# Reading the interface between a minibinder and a plant lipid-transfer protein

The starting design is a helical minibinder of 83 residues, modelled with its second helix lying against a non-specific lipid-transfer protein from the spurge family, Euphorbiaceae. Nothing here was made or tested: every structure and binding effect is a prediction.

Target sequence: MSGAAAATRLFAFLNLLLLLSKAALPYPVSAVPCSDVVTKVIPCLDYVAGKSNDPSKPCCGGVKQLWDLTKTKPDKQAVCECLKKQLSPIKYDPNRIAQLPKKCGLSFTLPPITPKYDCTTVV

Starting binder: SNYSPEEKAALKAQMEKAKGEAKELKKQLKGKNSTMADFIIIKIDEQIKLVDEDPEEAARAFKALRKLIKLVKEFLEDAESNN

Modelled complex:
């Protein structure tokens, strides 16, 4: 096997692992971090902003993954607050957020998260 | 904060460089995912403005944004190399 090509790939992989370990949070068991929420839903932005007519496969996958990770009302409330804060500079249509599960063939529902949405009401 | 003025300036310079990379990525997407690219650019700008007040939070948020940029770039590179 070529040692130069294998060493290059191993070096890149080891550097990625080191970066990930340095990003570890001090409280690993409490809640889904807002950065993880953003990472999962960022592929949805063009759909919710009206730039595309349908959510992409990565968007639908991210929505499902986030739903599967947020089992409790406090976790859902924290995600709701994260999205309100992080999406504030973007012009989006909250009704498109509510349409995502149906458009993605998913069986759960989401509220139309407006900038003023009362996140204490999520179920 | 544990950041000296020189460390804050270096952090801002890294953020400006990453913003340039995100703008180039936006061009490579040719209009697709334009809101995603704009979001990344806007968020980097927010962190640049935060560095003087809260450099630790700015750096944390910037690391997350850099990971997102890097992952998208790696997907584009893999697709090109498989062609």
């Amino acid at each position: 096997m070529s040692g130069a090509a294998a060493a290059t790939r191993l070096f890149a992989f080891l550097n990625l692992l080191l970066l990930l370990s340095k990003a570890a949070l001090p409280y690993p068991v409490s809640a889904v971090p807002c950065s993880d929420v953003v990472t999962k839903v960022i592929p949805c932005l063009d759909y919710v902003a009206g730039k595309s007519n349908d959510p992409s496969k990565p968007c639908c996958g991210g929505v499902k993954q986030l739903w599967d990770l947020t089992k409790t009302k406090p976790d859902k409330q924290a995600v709701c607050e994260c999205l309100k804060k992080q999406l504030s500079p973007i012009k989006y249509d909250p009704n498109r957020i509510a349409q995502l599960p149906k458009k993605c063939g998913l069986s759960f529902t989401l509220p139309p998260i407006t900038p003023k949405y009362d996140c204490t009401t999520v179920v | 904060s544990n950041y000296s003025p020189e460390e804050k300036a270096a952090l801002k310079a890294q953020m400006e460089k990453a913003k340039g990379e995100a703008k180039e990525l936006k061009k490579q997407l040719k209009g697709k995912n334009s809101t995603m690219a704009d979001f990344i650019i806007i968020k980097i700008d927010e962190q640049i403005k935060l560095v003087d007040e809260d450099p630790e939070e700015a750096a944390r948020a910037f690391k997350a944004l850099r990971k997102l940029i890097k992952l998208v770039k790696e997907f584009l590179e893999d697709a090109e190399s498989n062609n």

At the beginning of helix 2, the backbone of binder S34, T35 and M36 hydrogen-bonds to target D46. Further along, binder F39 lies against a hydrophobic patch formed by target V38, I42, L45 and I90, and binder K43 reaches target Q86. Target I42 also meets the binder's M36 and I40, along with L68 from helix 3. Each round applies a swap to the best design so far and compares the two.

## The beginning of helix 2

Round 1 makes the swap N33R in the binder loop leading into helix 2, where the asparagine only grazes target D46. Once N33R is introduced, the predicted interaction is essentially unaltered. The arginine also just brushes D46, and binder S34 loses its backbone hydrogen bond to that residue. Opposite charges probably gain little without close contact, and N33 stays.

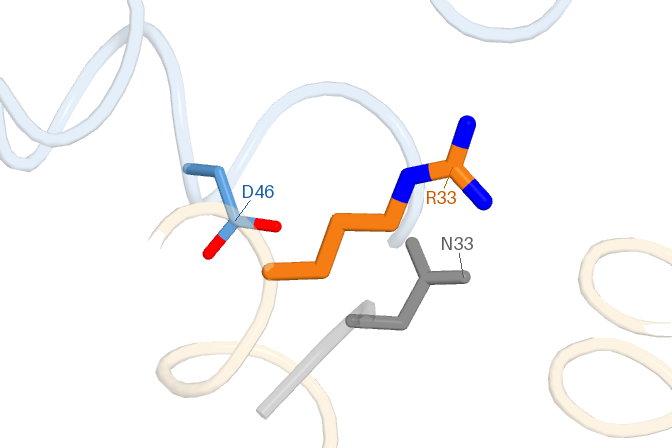
N33R near target D46, with the old side chain in gray, the new one in orange and target residues in blue. These views use one predicted model apiece and draw its polar contacts as dashes; the description keeps to bonds found in a majority of the models.

Round 2 tries T35K. The binder's threonine rests against target L45, D46 and A49, and hydrogen-bonds to D46 through both backbone and side chain. The mutant looks like a large step backward in predicted binding. No reliable docking emerges. Lysine could in principle pair with an aspartate, but it is probably too long for this snug site.

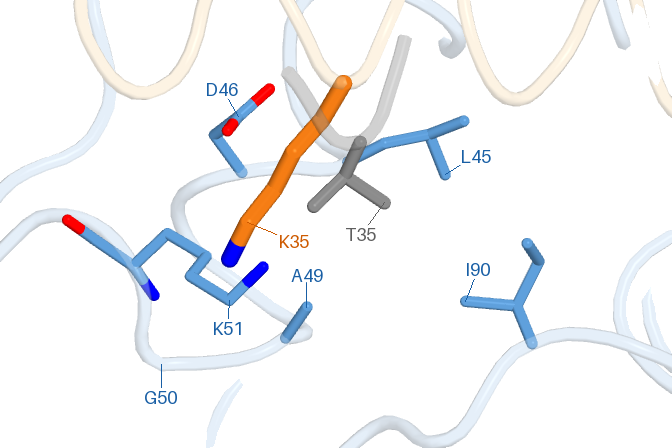
T35K overlaid on the earlier pose, among target L45, D46, A49 and K51.

Round 3 gives the same threonine, with its bonds to target D46, a smaller change: T35N. This variant is predicted to bind the target worse. Asparagine keeps a hydrogen bond to D46 but gives up the packing and the backbone bond, while binder S34 and I40 also lose contacts. Polarity alone apparently cannot replace threonine's compact pairing of hydroxyl and methyl groups.

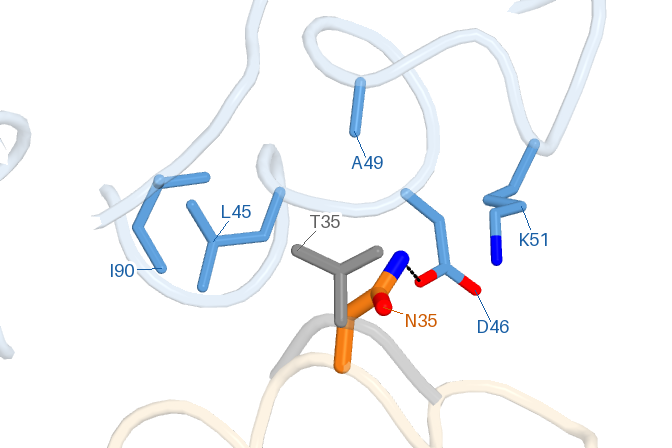
T35N beside target L45, D46 and A49.

Round 4 tests T35D, placing an acid where the binder's hydroxyl meets target D46. The mutation severely compromises predicted affinity. The model cannot settle on a bound arrangement, plausibly because the aspartates repel each other. T35 is retained, and the starting design remains the best so far.

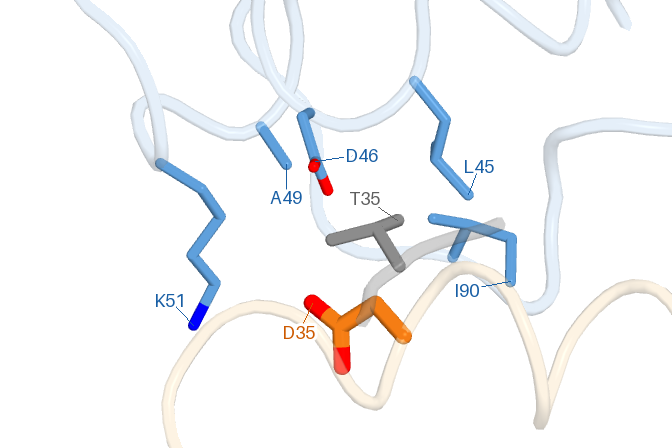
T35D with target L45, D46, A49 and K51.

## The hydrophobic patch and its rim

Round 5 makes the swap F39M in the middle of binder helix 2, where the aromatic ring contacts target V38, I42, L45 and I90. Once F39M is introduced, the modelled interaction strengthens. Methionine keeps I42, L45 and I90, and the binder shifts on the target. Binder T35 now hydrogen-bonds to target K51, M36 reaches target P43, and K43 takes up target V38, although K43 loosens its hold on Q86 and binder I42 leaves target P89. A flexible chain may let the helix settle more comfortably than a rigid ring does. F39M is carried forward.

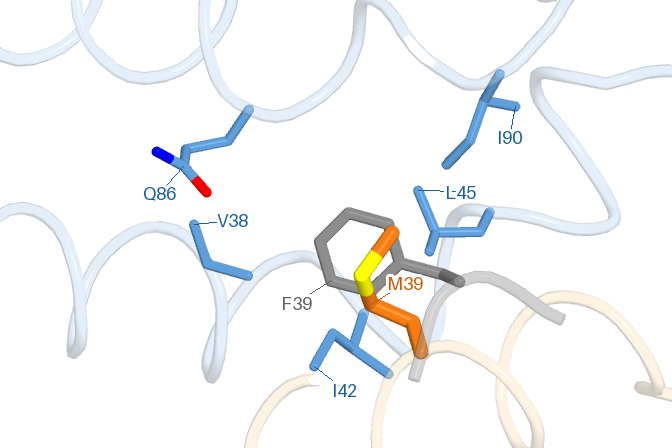
F39M amid target V38, I42, L45 and I90.

Round 6 turns to binder helix 3 with L68S. In the best design so far, this leucine covers target T39, I42 and P43. The mutant looks like a step backward in computed binding. Serine makes only glancing contact with T39 and I42. Other contacts rearrange, with binder M39 reaching target L87, but they seem not to compensate for the lost hydrophobic cover. L68 stays.

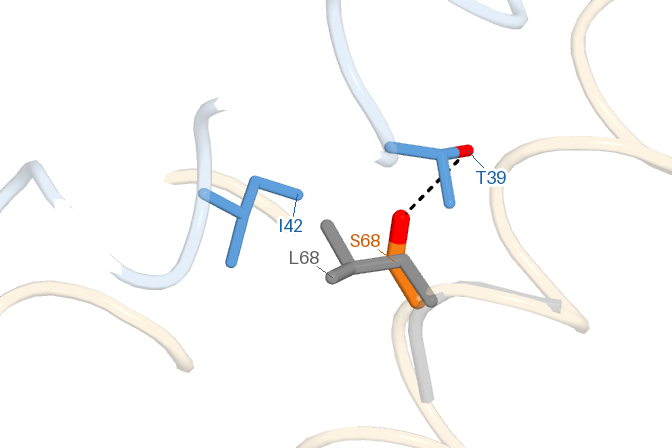
L68S near target T39 and I42, with the old binder overlaid on the new pose.

Round 7 tries K43L on helix 2. The binder's lysine lies along target V38 and hydrogen-bonds to target Q86. This variant is expected to bind far worse, and it has no dependable pose. Leucine might suit the valine, but it cannot hydrogen-bond to the glutamine, which suggests that this rim position needs a polar tip. The swap is dropped.

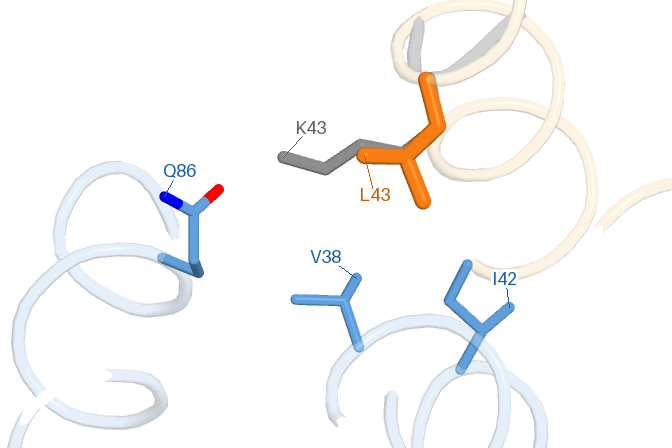
K43L overlaid on the earlier pose, with target V38, I42 and Q86.

Round 8 introduces E46Q further along binder helix 2, at a glutamate with no lasting contact with the target. The mutation boosts predicted affinity. The glutamine has no persistent partner either, and the changes appear elsewhere. Binder N33 gains a backbone hydrogen bond to target K51, F75 reaches target S56, and S34 bonds to target D46 through its side chain instead of its backbone, while T35 loses some of its hold on D46. Removing a negative charge may help indirectly, but the contacts do not explain the gain. E46Q joins F39M.

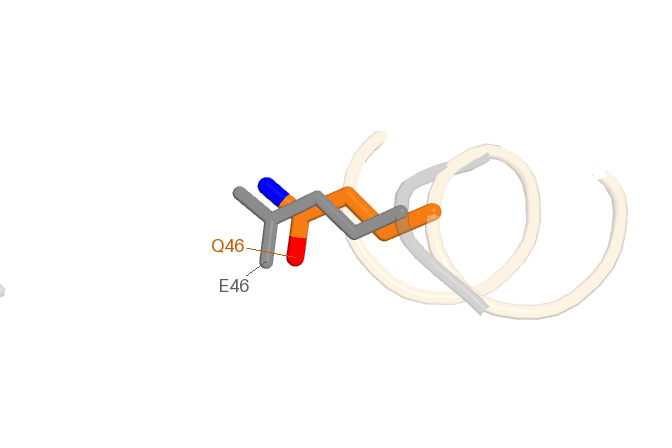
E46Q, with no target residue near enough to be drawn.

Round 9 tests M39I, replacing the binder methionine that nestles among target I42, L45 and I90. Once M39I is introduced, the predicted interaction weakens sharply, and no convincing complex forms. All the side chains tried here are hydrophobic, so shape is the likely issue. Isoleucine branches right beside the backbone and reaches less far than methionine or phenylalanine. M39 is kept.

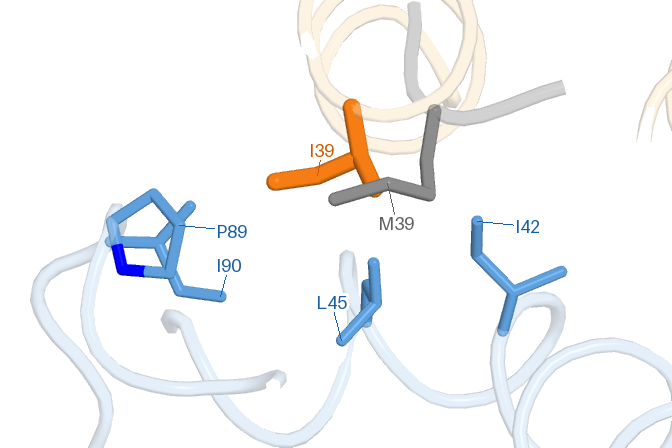
M39I facing target I42, L45, P89 and I90.

## Helix 3 and the surface around target I42

Round 10 makes the swap L71M on binder helix 3, where the leucine leans on target P58. The mutant looks like a step backward in modelled binding. Methionine touches the same proline, so the contacts offer no clear explanation. Its flexibility may be a cost where it finds no new partner. L71 stays.

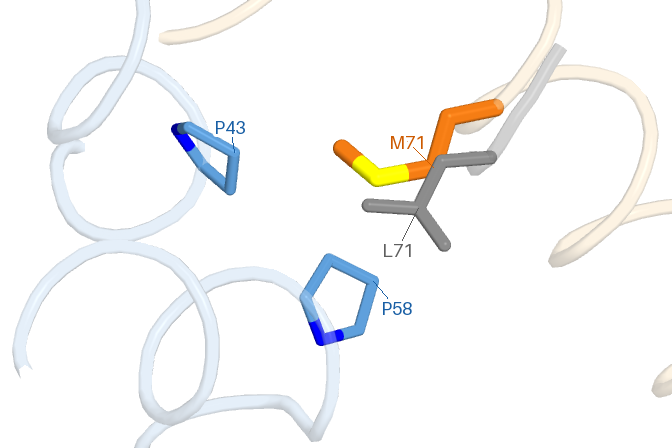
L71M next to target P43 and P58.

Round 11 tries R60K. This binder arginine hydrogen-bonds to target S35 and forms a salt bridge with target D36. The variant is predicted to bind much worse, with no trustworthy placement on the target. Since lysine keeps the positive charge, arginine's advantage probably lies in its reach and its broad guanidinium group, which can engage both partners at once. R60 is retained.

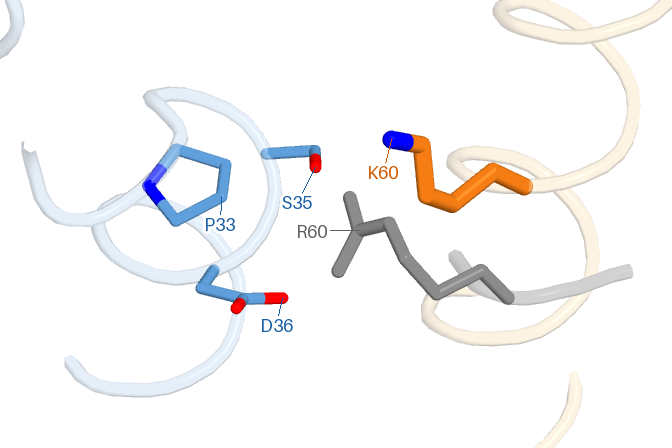
R60K with target P33, S35 and D36.

Round 12 tests E57L, about a helical turn from binder R60, at a glutamate that only skims target S35. The mutation greatly compromises computed affinity. The binder no longer docks reliably, a larger effect than so light a contact would explain. The glutamate may help position R60, which leucine could not do. The swap is set aside.

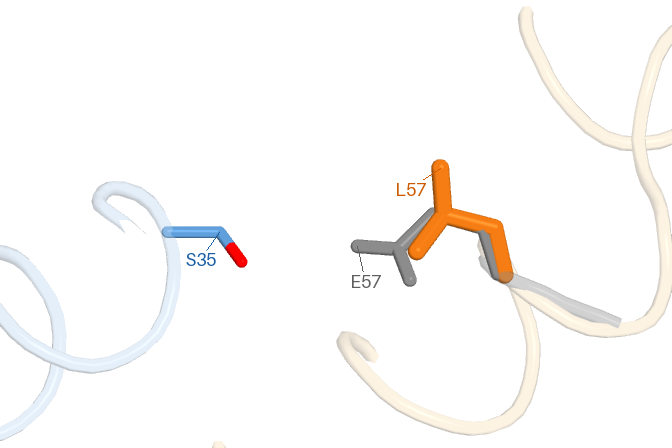
E57L overlaid on the earlier pose, near target S35.

Round 13 introduces A61R at a binder alanine that also lies just at the edge of contact with target S35. Once A61R is introduced, the modelled interaction weakens greatly, and the pose becomes uncertain. A long, charged side chain may crowd this corner or disturb neighbouring R60, though the contacts cannot settle the cause. A61 stays.

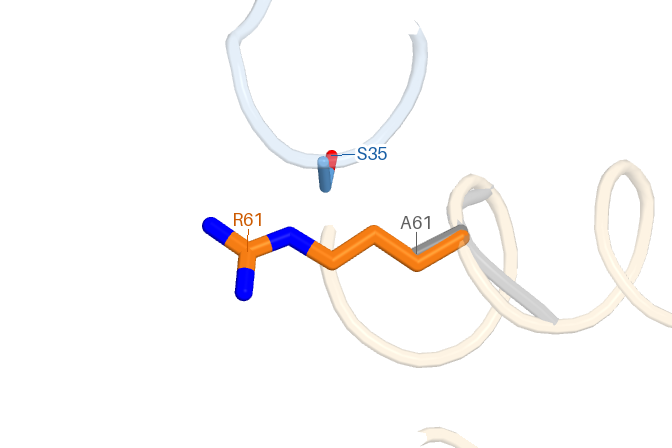
A61R overlaid on the earlier pose, beside target S35.

Round 14 returns to helix 2 for I40A, shortening a binder side chain that presses against target I42. The mutant looks like a major step backward in predicted binding. Alanine scarcely reaches I42. The trimmed side chain probably leaves a gap in the hydrophobic wall around that target residue, so I40 is kept.

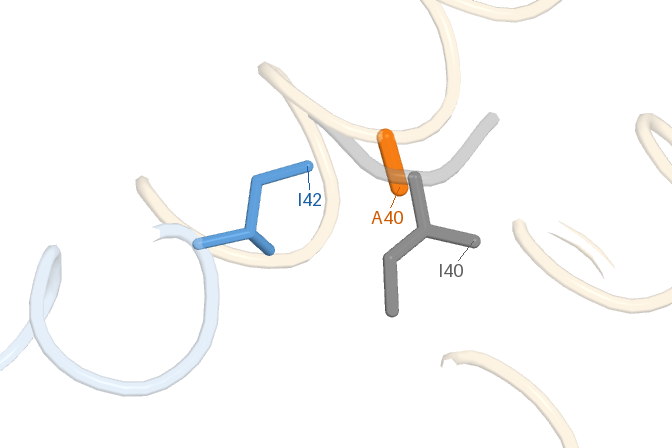
I40A opposite target I42.

Round 15 tries L68A at the binder leucine spanning target T39, I42 and P43. This variant is expected to bind far worse. Alanine holds on to I42 alone. Helix 2 adjusts too: binder K43 gains a hydrogen bond to the backbone of target Q86, but T35 loses target L45 and K51. Together with the serine result, this suggests that position 68 needs hydrophobic bulk. The leucine remains.

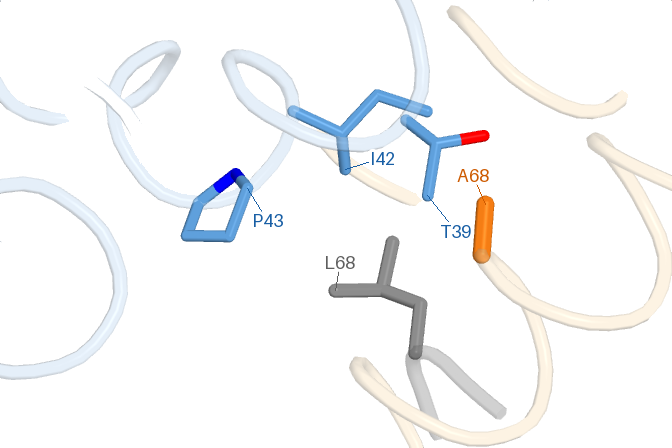
L68A with target T39, I42 and P43.

Round 16 makes the swap L65N, a turn earlier on binder helix 3, where the leucine sits against target T39. The mutation severely compromises predicted affinity, leaving no well-defined complex. Asparagine offers little nonpolar surface and is a poorer helix former, so both the contact and the helix may suffer. L65 is retained.

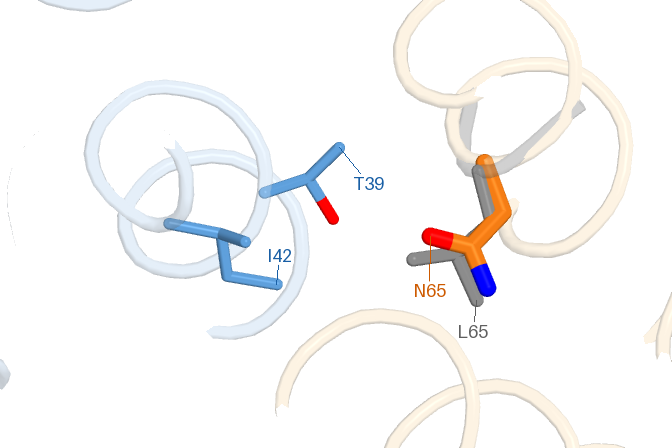
L65N overlaid on the earlier pose, near target T39 and I42.

## Polar contacts at the edges

Round 17 tests R60Q at the binder arginine that links target S35 and D36. Once R60Q is introduced, the computed interaction weakens sharply. Glutamine merely brushes target P33 and D36, with neither the hydrogen bond nor the salt bridge, although binder A64 gains contact with target T39. Along with the lysine result, this implies that neither charge nor hydrogen-bonding capacity is enough without arginine's geometry. R60 stays.

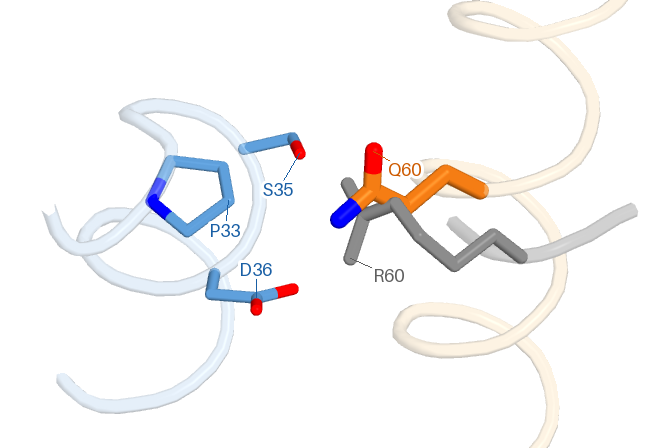
R60Q facing target P33, S35 and D36.

Round 18 tries E57Q, removing the charge from the binder glutamate that skims target S35. The mutant looks like a large step backward in predicted binding. Glutamine grazes S35 in the same way and binder A64 reaches target T39, but binder R60 loses its hydrogen bond to S35. This supports the idea that the negative charge at 57 orients the arginine, a job that neither leucine nor glutamine seems able to do. E57 is kept.

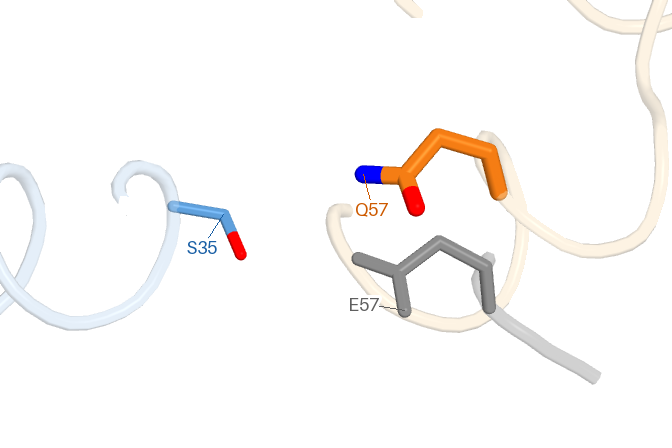
E57Q near target S35.

Round 19 introduces K43Q at the binder lysine that contacts target V38 and hydrogen-bonds to target Q86. This variant is predicted to bind the target better. Glutamine preserves both interactions. Binder S34 regains its backbone bond to target D46, and T35 recovers its side-chain bond and packing there, while the N33 backbone bond to target K51 and the F75 contact with target S56 disappear. Unlike leucine, glutamine keeps a polar tip, and its shorter, neutral chain may seat helix 2 better than lysine does. K43Q is carried forward.

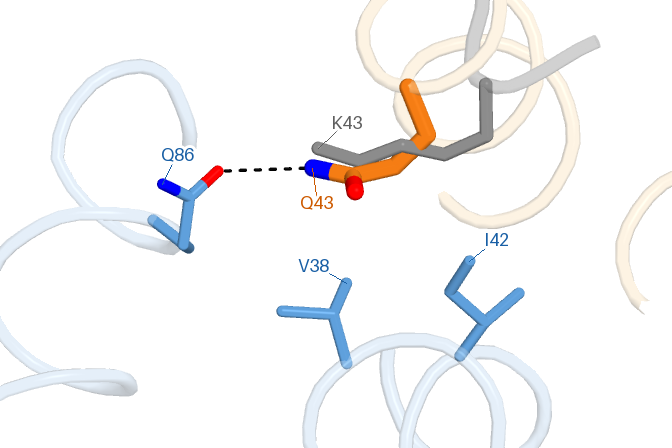
K43Q with target V38, I42 and Q86.

## What the target asks of a binder

The best design overall combines F39M, E46Q and K43Q. It is predicted to bind far better than the starting design, and its interface is modelled with confidence.

Final binder: SNYSPEEKAALKAQMEKAKGEAKELKKQLKGKNSTMADMIIIQIDQQIKLVDEDPEEAARAFKALRKLIKLVKEFLEDAESNN

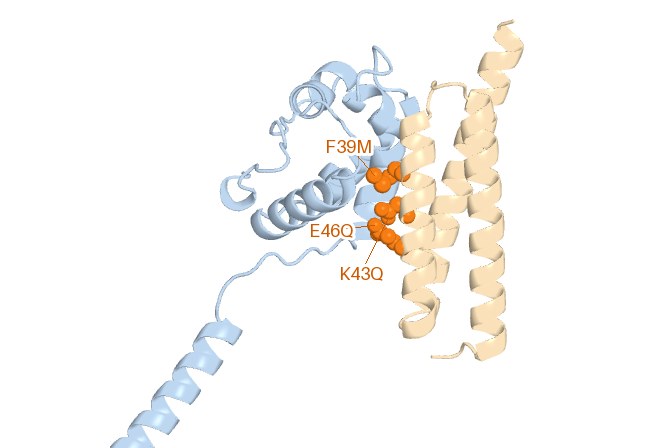
The final complex, with the target in pale blue, the binder in pale orange and the side chains that differ from the start as orange spheres.

The predictions favor a hydrophobic centre built around target I42. Binder position 39 does best with flexible methionine, which in the final model spans target V38, I42, L45 and I90. Binder M36, I40 and L68 close around I42, L65 meets target T39, and L71 covers target P43 and P58.

Around that centre, the predictions favor closely fitted polar groups. The beginning of helix 2 presents its backbone to target D46, with compact threonine at binder position 35. On helix 3, binder R60 engages target S35 and D36, apparently supported by E57, which also bonds to S35 in the final model. At binder positions 43 and 46, neutral glutamines are preferred, and both end up hydrogen-bonded to target Q86.

The same predictions argue against a charged residue at binder position 35, isoleucine at 39, leucine at 43 and a bulky arginine at 61. They also discourage small side chains at 40 and 68 or a polar one at 65. Even conservative swaps call for care, since R60K, E57Q and L71M all lower predicted binding.